Side-chain replacements in a minibinder against lactoylglutathione lyase

The target was a bacterial lactoylglutathione lyase: MASQLFLNLPVQDLQRSVGFFTALGFTFNPDFTDENATCMVVNENAYVMLLVEAYFKTFTTKEVAGTSGSAEAIIAYSVDSREAVDQAVQTALANGGSASQDAQDYGFMYNHSFQDPDGHLWEVFWMDPAGPPAGSPSGEDPAGPQS

The starting binder was: SRELEKRKLAVEFAMSYSFLLYMRAGEKIYEKLMAEGGSAAVTRSFERFRRAMYAETRESFKAVRAASGGVERILASYLRNLASIFREFLRSLQ

In silico complex, binder last:
């Protein structure tokens, strides 16, 4: 049986975050939802617990790390197409998120990024199930992100 | 089997994301050196790095698809080879 991952993220405004991630197409488990927390379902083995900051602080004596000018983690998840990568970023920017880095295109691998409303760093990527194209000489491989 | 196919997919995602990390690092170095004046030698070194990265990844995807087991060892070998390719790129810039 595969291990399960639960990532606990502090948020300043739970309803703002629920709205943001709902717009991105994520769903939530209502059995773990109250005024302090909710469980965002990434898939059957990966979950993000969104916790209001005051509730998050009950699990540690450490301060909650700021996201202005500093970062601790980048959270990456996969989607089913190149178009879905771009759509996720556009949706994030339209729904209270902000820009992060430019898109990176390696042909079989396409990656883009955004920040959520709390400033957490996210990446969204697609992997071509066929993998890199067959071994053509130079010039046919993608050059990477465009400036 | 379905378990082997799930393991193969997990390995392919890990290889793809590791490829992204090394390519990203190499591109940042290349962009910085080109902004500082660059040279044909820097461009040749980066192109060698890029070609090696794609070639290693193609061969490793082939190996994973053909495997009847042991896919985690293929991933371990791939990661060592990517690190080696990256270190050679760095050395070529000295």

Nothing here was measured; every structure and every outcome is a computed prediction.

The first mutant, E12→Q/L20→Y in the binder, entered as a large predicted improvement on the starting design. Both positions lay in the first helix. L20 had rested against target Y106, M109 and N111; tyrosine kept those neighbours, reached target Q104 and hydrogen-bonded to target E123, which lost its salt bridge to binder R24. Q12 stayed against target M127 and added a hydrogen bond to the backbone of target P129. A ring tipped with a hydroxyl plausibly suited the partly polar patch, and an amide can donate a hydrogen bond where a carboxylate cannot, but neither replacement was tested alone. This mutant became the baseline, the design on which further changes were made and judged.

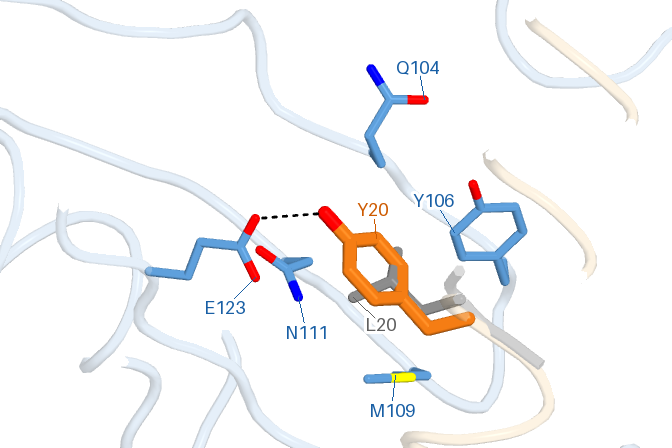
Binder L20→Y, with the old side chain in gray, the new one in orange, and target Q104, Y106, M109, N111 and E123 in blue. Here and below, any dashes link polar atoms that lie close in one sampled model; a bond that most other predictions lack is treated as absent in the text.

With Y17→L/R58→L, predicted engagement with the target remained about steady. In the first helix, L17 still met target F125 but gave up target A76 and the tyrosine's hydrogen bond to target E123. In the second, L58 retained only A134 of the target's P132–A134 stretch. The thinner contacts did not explain the even result, and the baseline stayed.

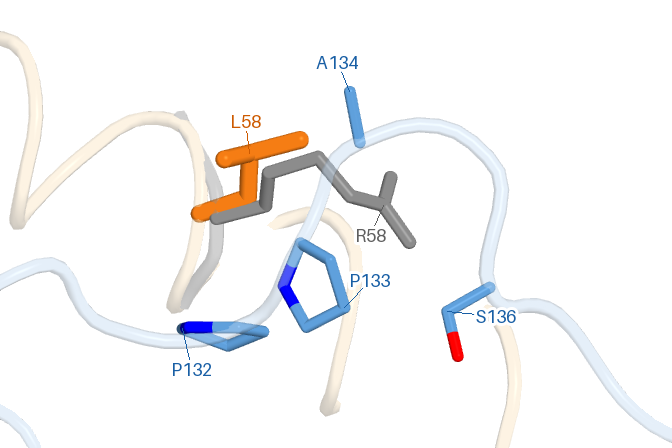
Binder R58→L beside target P132, P133, A134 and S136.

The call for T57→I/R65→L was that modelled binding was essentially flat. In the second helix, isoleucine lay against target F108 and P132 just as threonine had. L65 remained beside target A130 without arginine's hydrogen bond to its backbone, while binder Q12, Y54 and R58 lost some contact with target prolines. Neither replacement was adopted from this mutant.

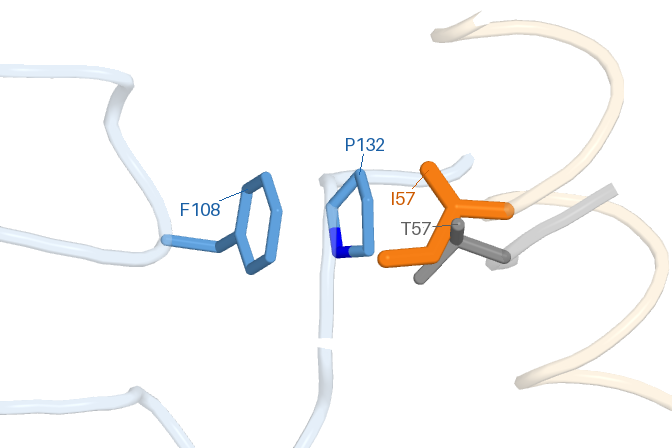
Binder T57→I beside target F108 and P132.

S16→A/R65→L was marked as probably a better binder. A16, in the first helix, touched target M109 and M127 as serine had, and L65 again gave up the backbone bond to target A130. Alanine favors a helix and may have suited the nonpolar methionines better than a hydroxyl did. Since R65→L had also appeared in a neutral pair, S16→A was the likelier contributor, though it was not isolated. Both joined the baseline.

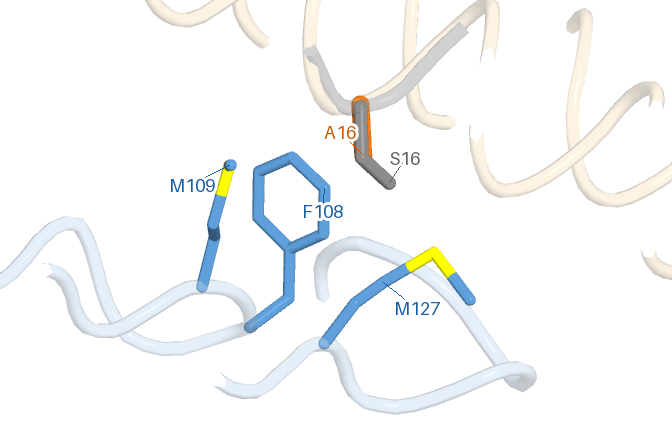
Binder S16→A beside target F108, M109 and M127.

Introducing Q12→L/Y54→F left predicted affinity about where it was. L12 stayed against target M127 and P129, and F54, in the second helix, stayed against target Y106, F108, P132 and P137. The hydrogen bonds to the backbones of target P129 and Y106 disappeared, suggesting that nonpolar contact could largely serve at these positions. The baseline kept Q12 and Y54.

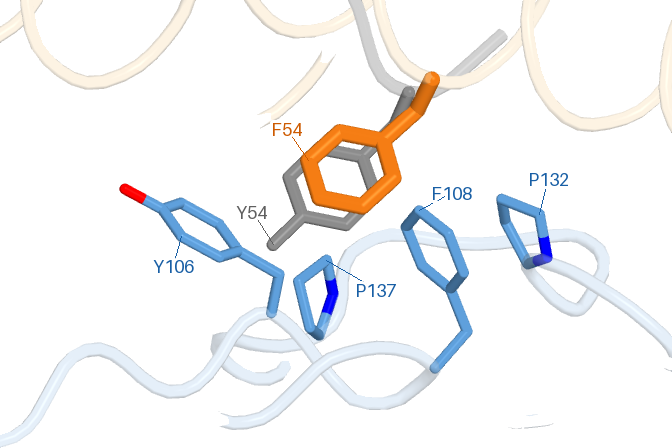
Binder Y54→F among target Y106, F108, P132 and P137.

R44→Y/Y54→F registered as no real predicted change from the baseline. Position 44, in the second helix, had no lasting contact with the target as either residue. F54 again preserved the ring's contacts without the bond to target Y106, further suggesting that the hydroxyl was dispensable. The pair was not carried forward.

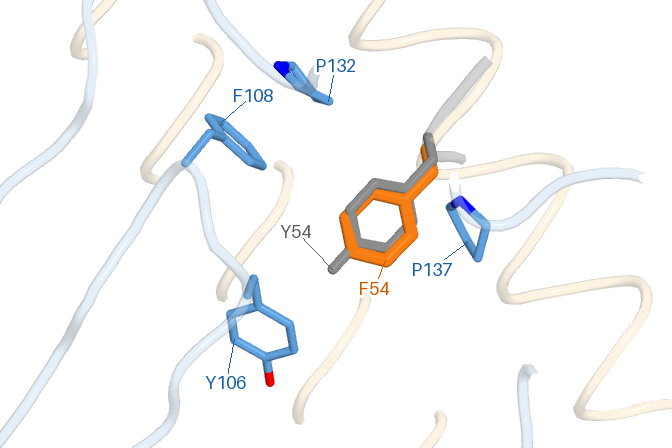
Binder Y54→F, shown with target Y106, F108, P132 and P137.

The F13→Y/L65→N mutant's computed hold on the target remained much the same. Y13, in the first helix, met the same target residues as phenylalanine: S78, F125 and M127. N65 exchanged contact with target A130 for a hydrogen bond to the backbone of target P129. Such a bond may only repay the cost of displacing water, and the baseline was unchanged.

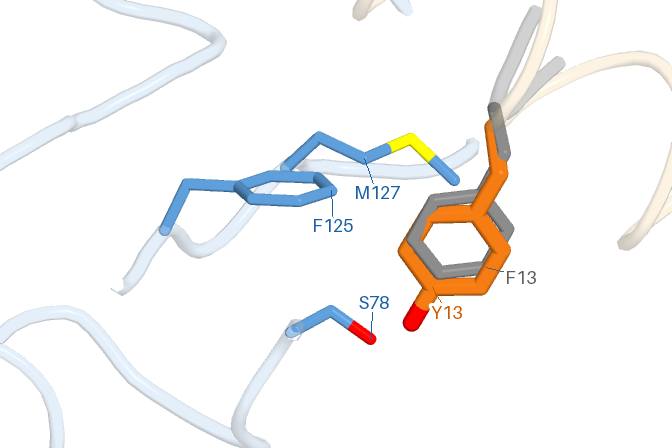
Binder F13→Y beside target S78, F125 and M127.

For R24→W/R58→I, the call was that predicted binding was down. R24, in the first helix, had hydrogen-bonded to target Q101 and Q104, whereas tryptophan merely leaned on Q101. I58 kept arginine's contacts with target P132, P133 and A134. Losing a flexible polar partner for the glutamines was the more visible cost, although position 58 could have contributed. The mutant was set aside.

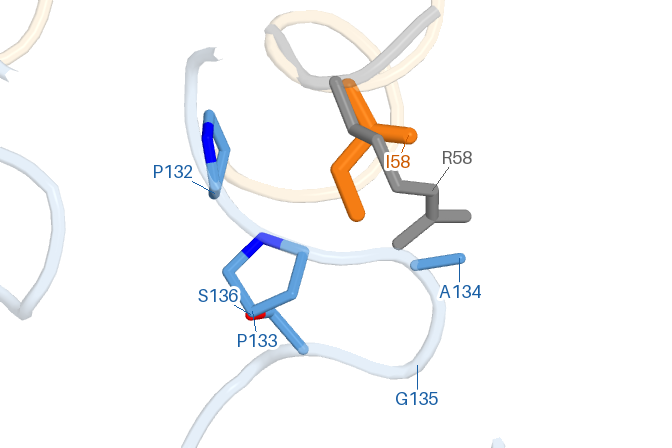
Binder R58→I along the target loop from P132 to S136.

R24→Y/R50→W was noted as probably a far worse binder. In the baseline, R24 bonded to target Q101 and Q104, while R50, in the second helix, only grazed target P137 and S138. The mutant could not be placed reliably on the target, so its contacts could not be read. A second setback with an aromatic residue at 24 hinted that arginine mattered there, but the bulky W50 could also have been responsible. Both arginines stayed.

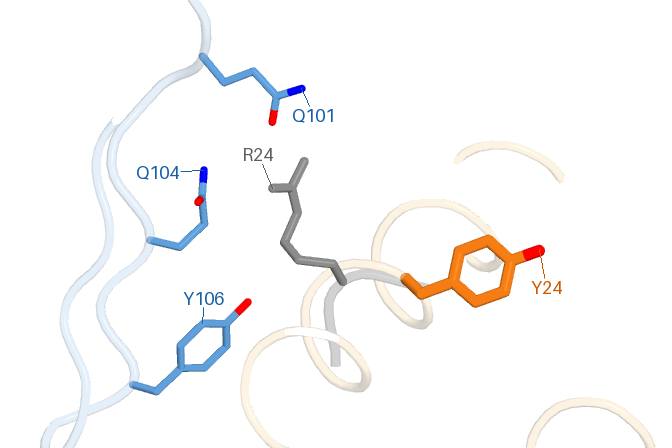
Binder R24→Y, laid onto the earlier design's pose, with target Q101, Q104 and Y106.

Introducing F13→A/E47→R raised predicted affinity. E47, in the second helix, had made no persistent contact; arginine formed a salt bridge with target D141 and a hydrogen bond to the backbone of target E140. A13 kept target F125 but let go of target S78 and M127. Elsewhere, binder Y20 gained a hydrogen bond to target N111, and binder L9 and R50 reached target P129 and P137, respectively. Reversing a negative charge beside an acidic loop offered a natural explanation, though the smaller residue at 13 may also have let the helix settle. Both replacements entered the baseline.

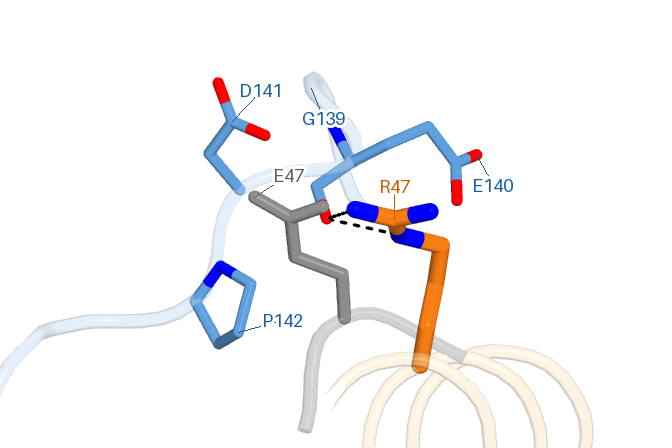
Binder E47→R beside target G139, E140, D141 and P142.

R47→N/L65→Y came in as about level with the baseline in the prediction. N47 lost the links to target E140 and D141 and only skimmed target P142–P145. L65 had hardly reached the target, and tyrosine found no stable partner. The contacts did not account for this tolerance, which cautioned against crediting the previous gain to the salt bridge alone. The baseline stood.

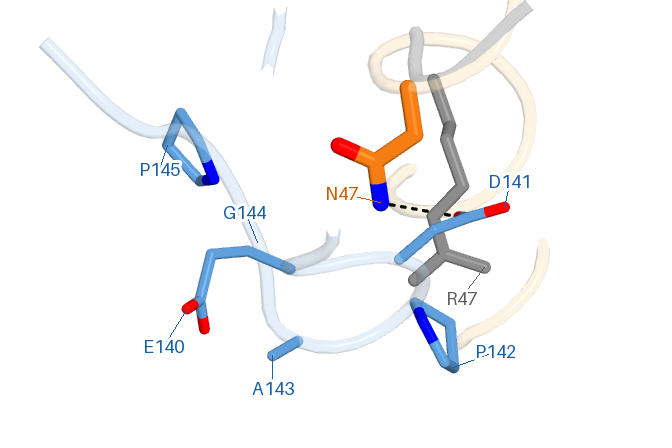
Binder R47→N along the target loop from E140 to P145.

With Y17→V/R58→I, engagement with the target likely faded. V17 kept target F125 but lost target A76 and the hydrogen bond to target E123, and binder Y20 lost its bond to target N111. I58 still lay along the loop but could not hydrogen-bond to the backbones of target P133 and S136. Leucines at both positions had been tolerated on an earlier baseline, so lost bonds seemed an incomplete explanation. Valine and isoleucine branch close to the backbone and may have suited the helices less well. Neither was kept.

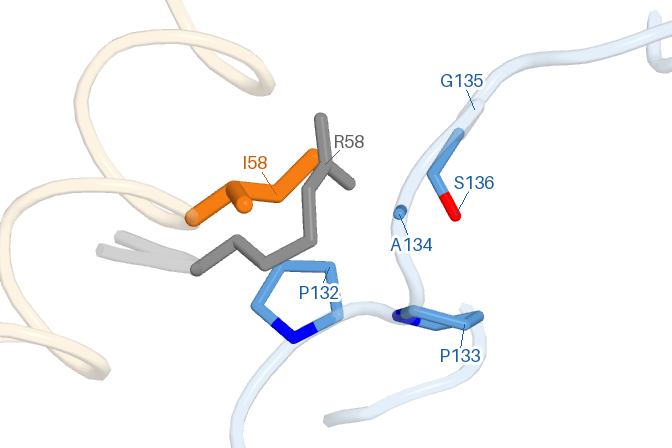
Binder R58→I with target P132, P133, A134, G135 and S136.

The verdict on R58→L/F61→S was that modelled binding was sharply down. F61, in the second helix, had nestled among target F108, M127, P129 and G131, a surface that serine scarcely reached. L58 kept target P132 and A134 without arginine's backbone bonds, and binder Q12 lost its bond to target P129. Because R58→L had been tolerated in another pair, removal of the ring was the likelier cause. The baseline was retained.

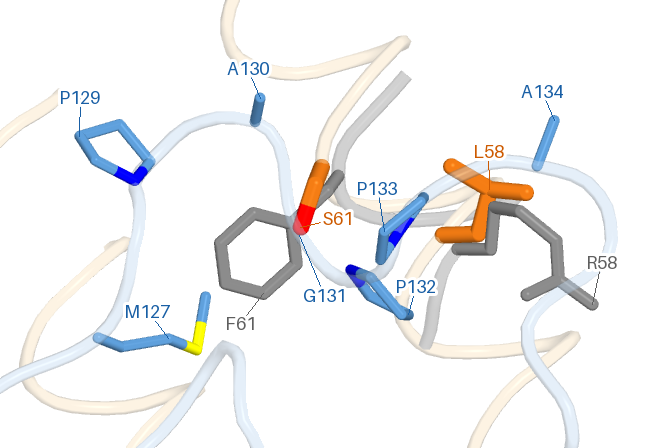
Binder F61→S and R58→L with target M127 and the target loop from P129 to A134.

R47→N/Y54→S was marked as probably a much worse binder. Y54 had lain against target F108, P132, S136 and P137 and bonded to the backbone of target Y106; serine managed only a brush with P132. N47 made no lasting contact. Since both R47→N and Y54→F had appeared in neutral mutants, the result pointed toward the aromatic ring at 54. This pair was dropped.

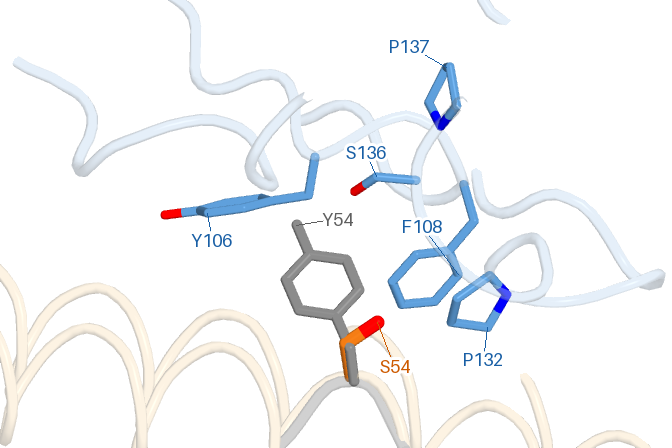
Binder Y54→S among target Y106, F108, P132, S136 and P137.

Introducing Y17→H/L65→D lowered expected affinity. Histidine touched target F125 but not target A76 or E123, and D65 had no settled contact. Leucine at 17 had shed the same contacts in a neutral pair, so histidine's greater polarity, or aspartate's charge and poor fit to a helix, may have mattered more. The baseline did not change.

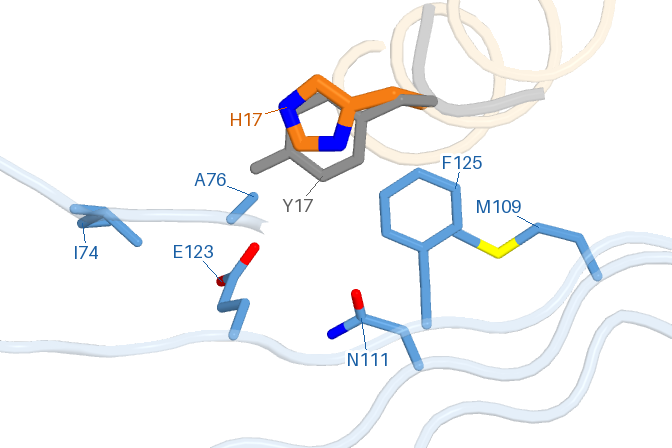
Binder Y17→H with target I74, A76, M109, N111, E123 and F125.

E27→L/F61→L registered as a large predicted regression. E27, in the first helix, had hydrogen-bonded to target Y106; leucine left that ring for target G144 and P145. L61 held only target M127, losing target F108, P129 and G131, and binder L9, Q12 and A13 also lost contacts. Leucine seemed an incomplete substitute for the ring at 61, but that cost could not be separated from the loss of E27. Neither replacement was kept.

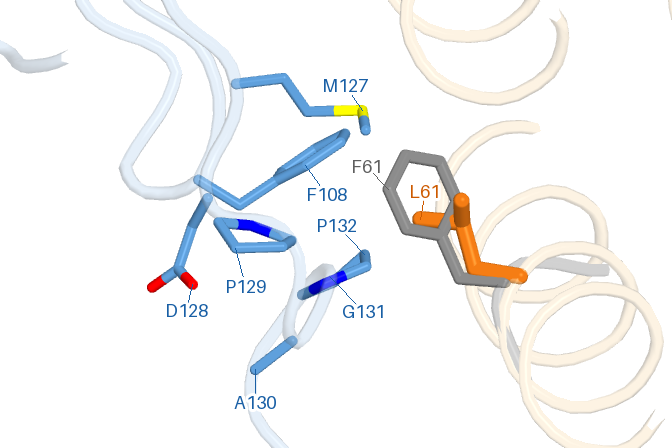
Binder F61→L beside target F108 and the target stretch from M127 to P132.

The A35→I/F61→D mutant's predicted grip on the target weakened greatly. Position 35, in the first helix, had no regular target partner before or after. D61 hydrogen-bonded to the backbone of target G131 but abandoned target F108, M127 and P129. That bond probably could not compensate for replacing a large nonpolar ring with a charge, and the mutant was set aside.

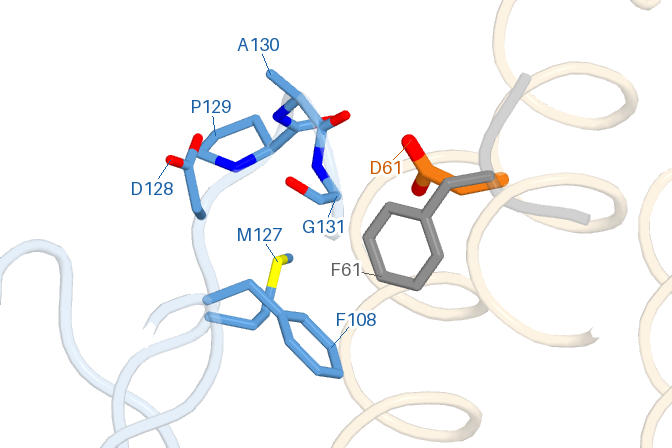
Binder F61→D beside target F108 and the target stretch from M127 to G131.

The best design overall carried E12→Q/F13→A/S16→A/L20→Y/E47→R/R65→L. It was predicted to bind far better than the start, with a confidently modelled interface, and its sequence was: SRELEKRKLAVQAAMAYSFYLYMRAGEKIYEKLMAEGGSAAVTRSFRRFRRAMYAETRESFKAVLAASGGVERILASYLRNLASIFREFLRSLQ

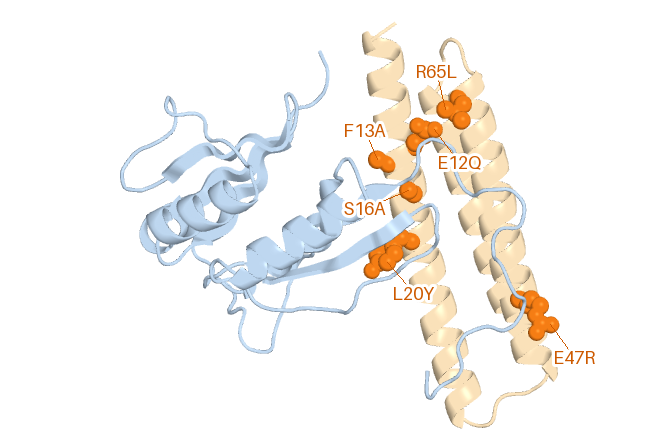
The whole final complex, with the target in pale blue, the binder in pale orange and the side chains that differ from the start as orange spheres.

Taken together, the predictions favored aromatic rings at binder positions 54 and 61, set against target F108 and the neighbouring proline-rich loop. Tyrosine or phenylalanine served at 54, while every mutant lacking phenylalanine at 61 fared far worse. On the first helix, they favored Y20 reaching target N111 and E123, along with Q12 and small residues at 13 and 16. They also supported keeping tyrosine, or perhaps leucine, at 17 against target F125, R24 beside target Q104, and E27 beside target Y106. Arginine at 47 complemented the target's acidic loop but appeared replaceable, and position 65 accepted several side chains.

The predictions disfavored serine at 54; serine, leucine or aspartate at 61; aromatic residues at 24; valine or histidine at 17; and isoleucine at 58. Because every mutant carried two replacements, each of these preferences remained an inference from paired changes.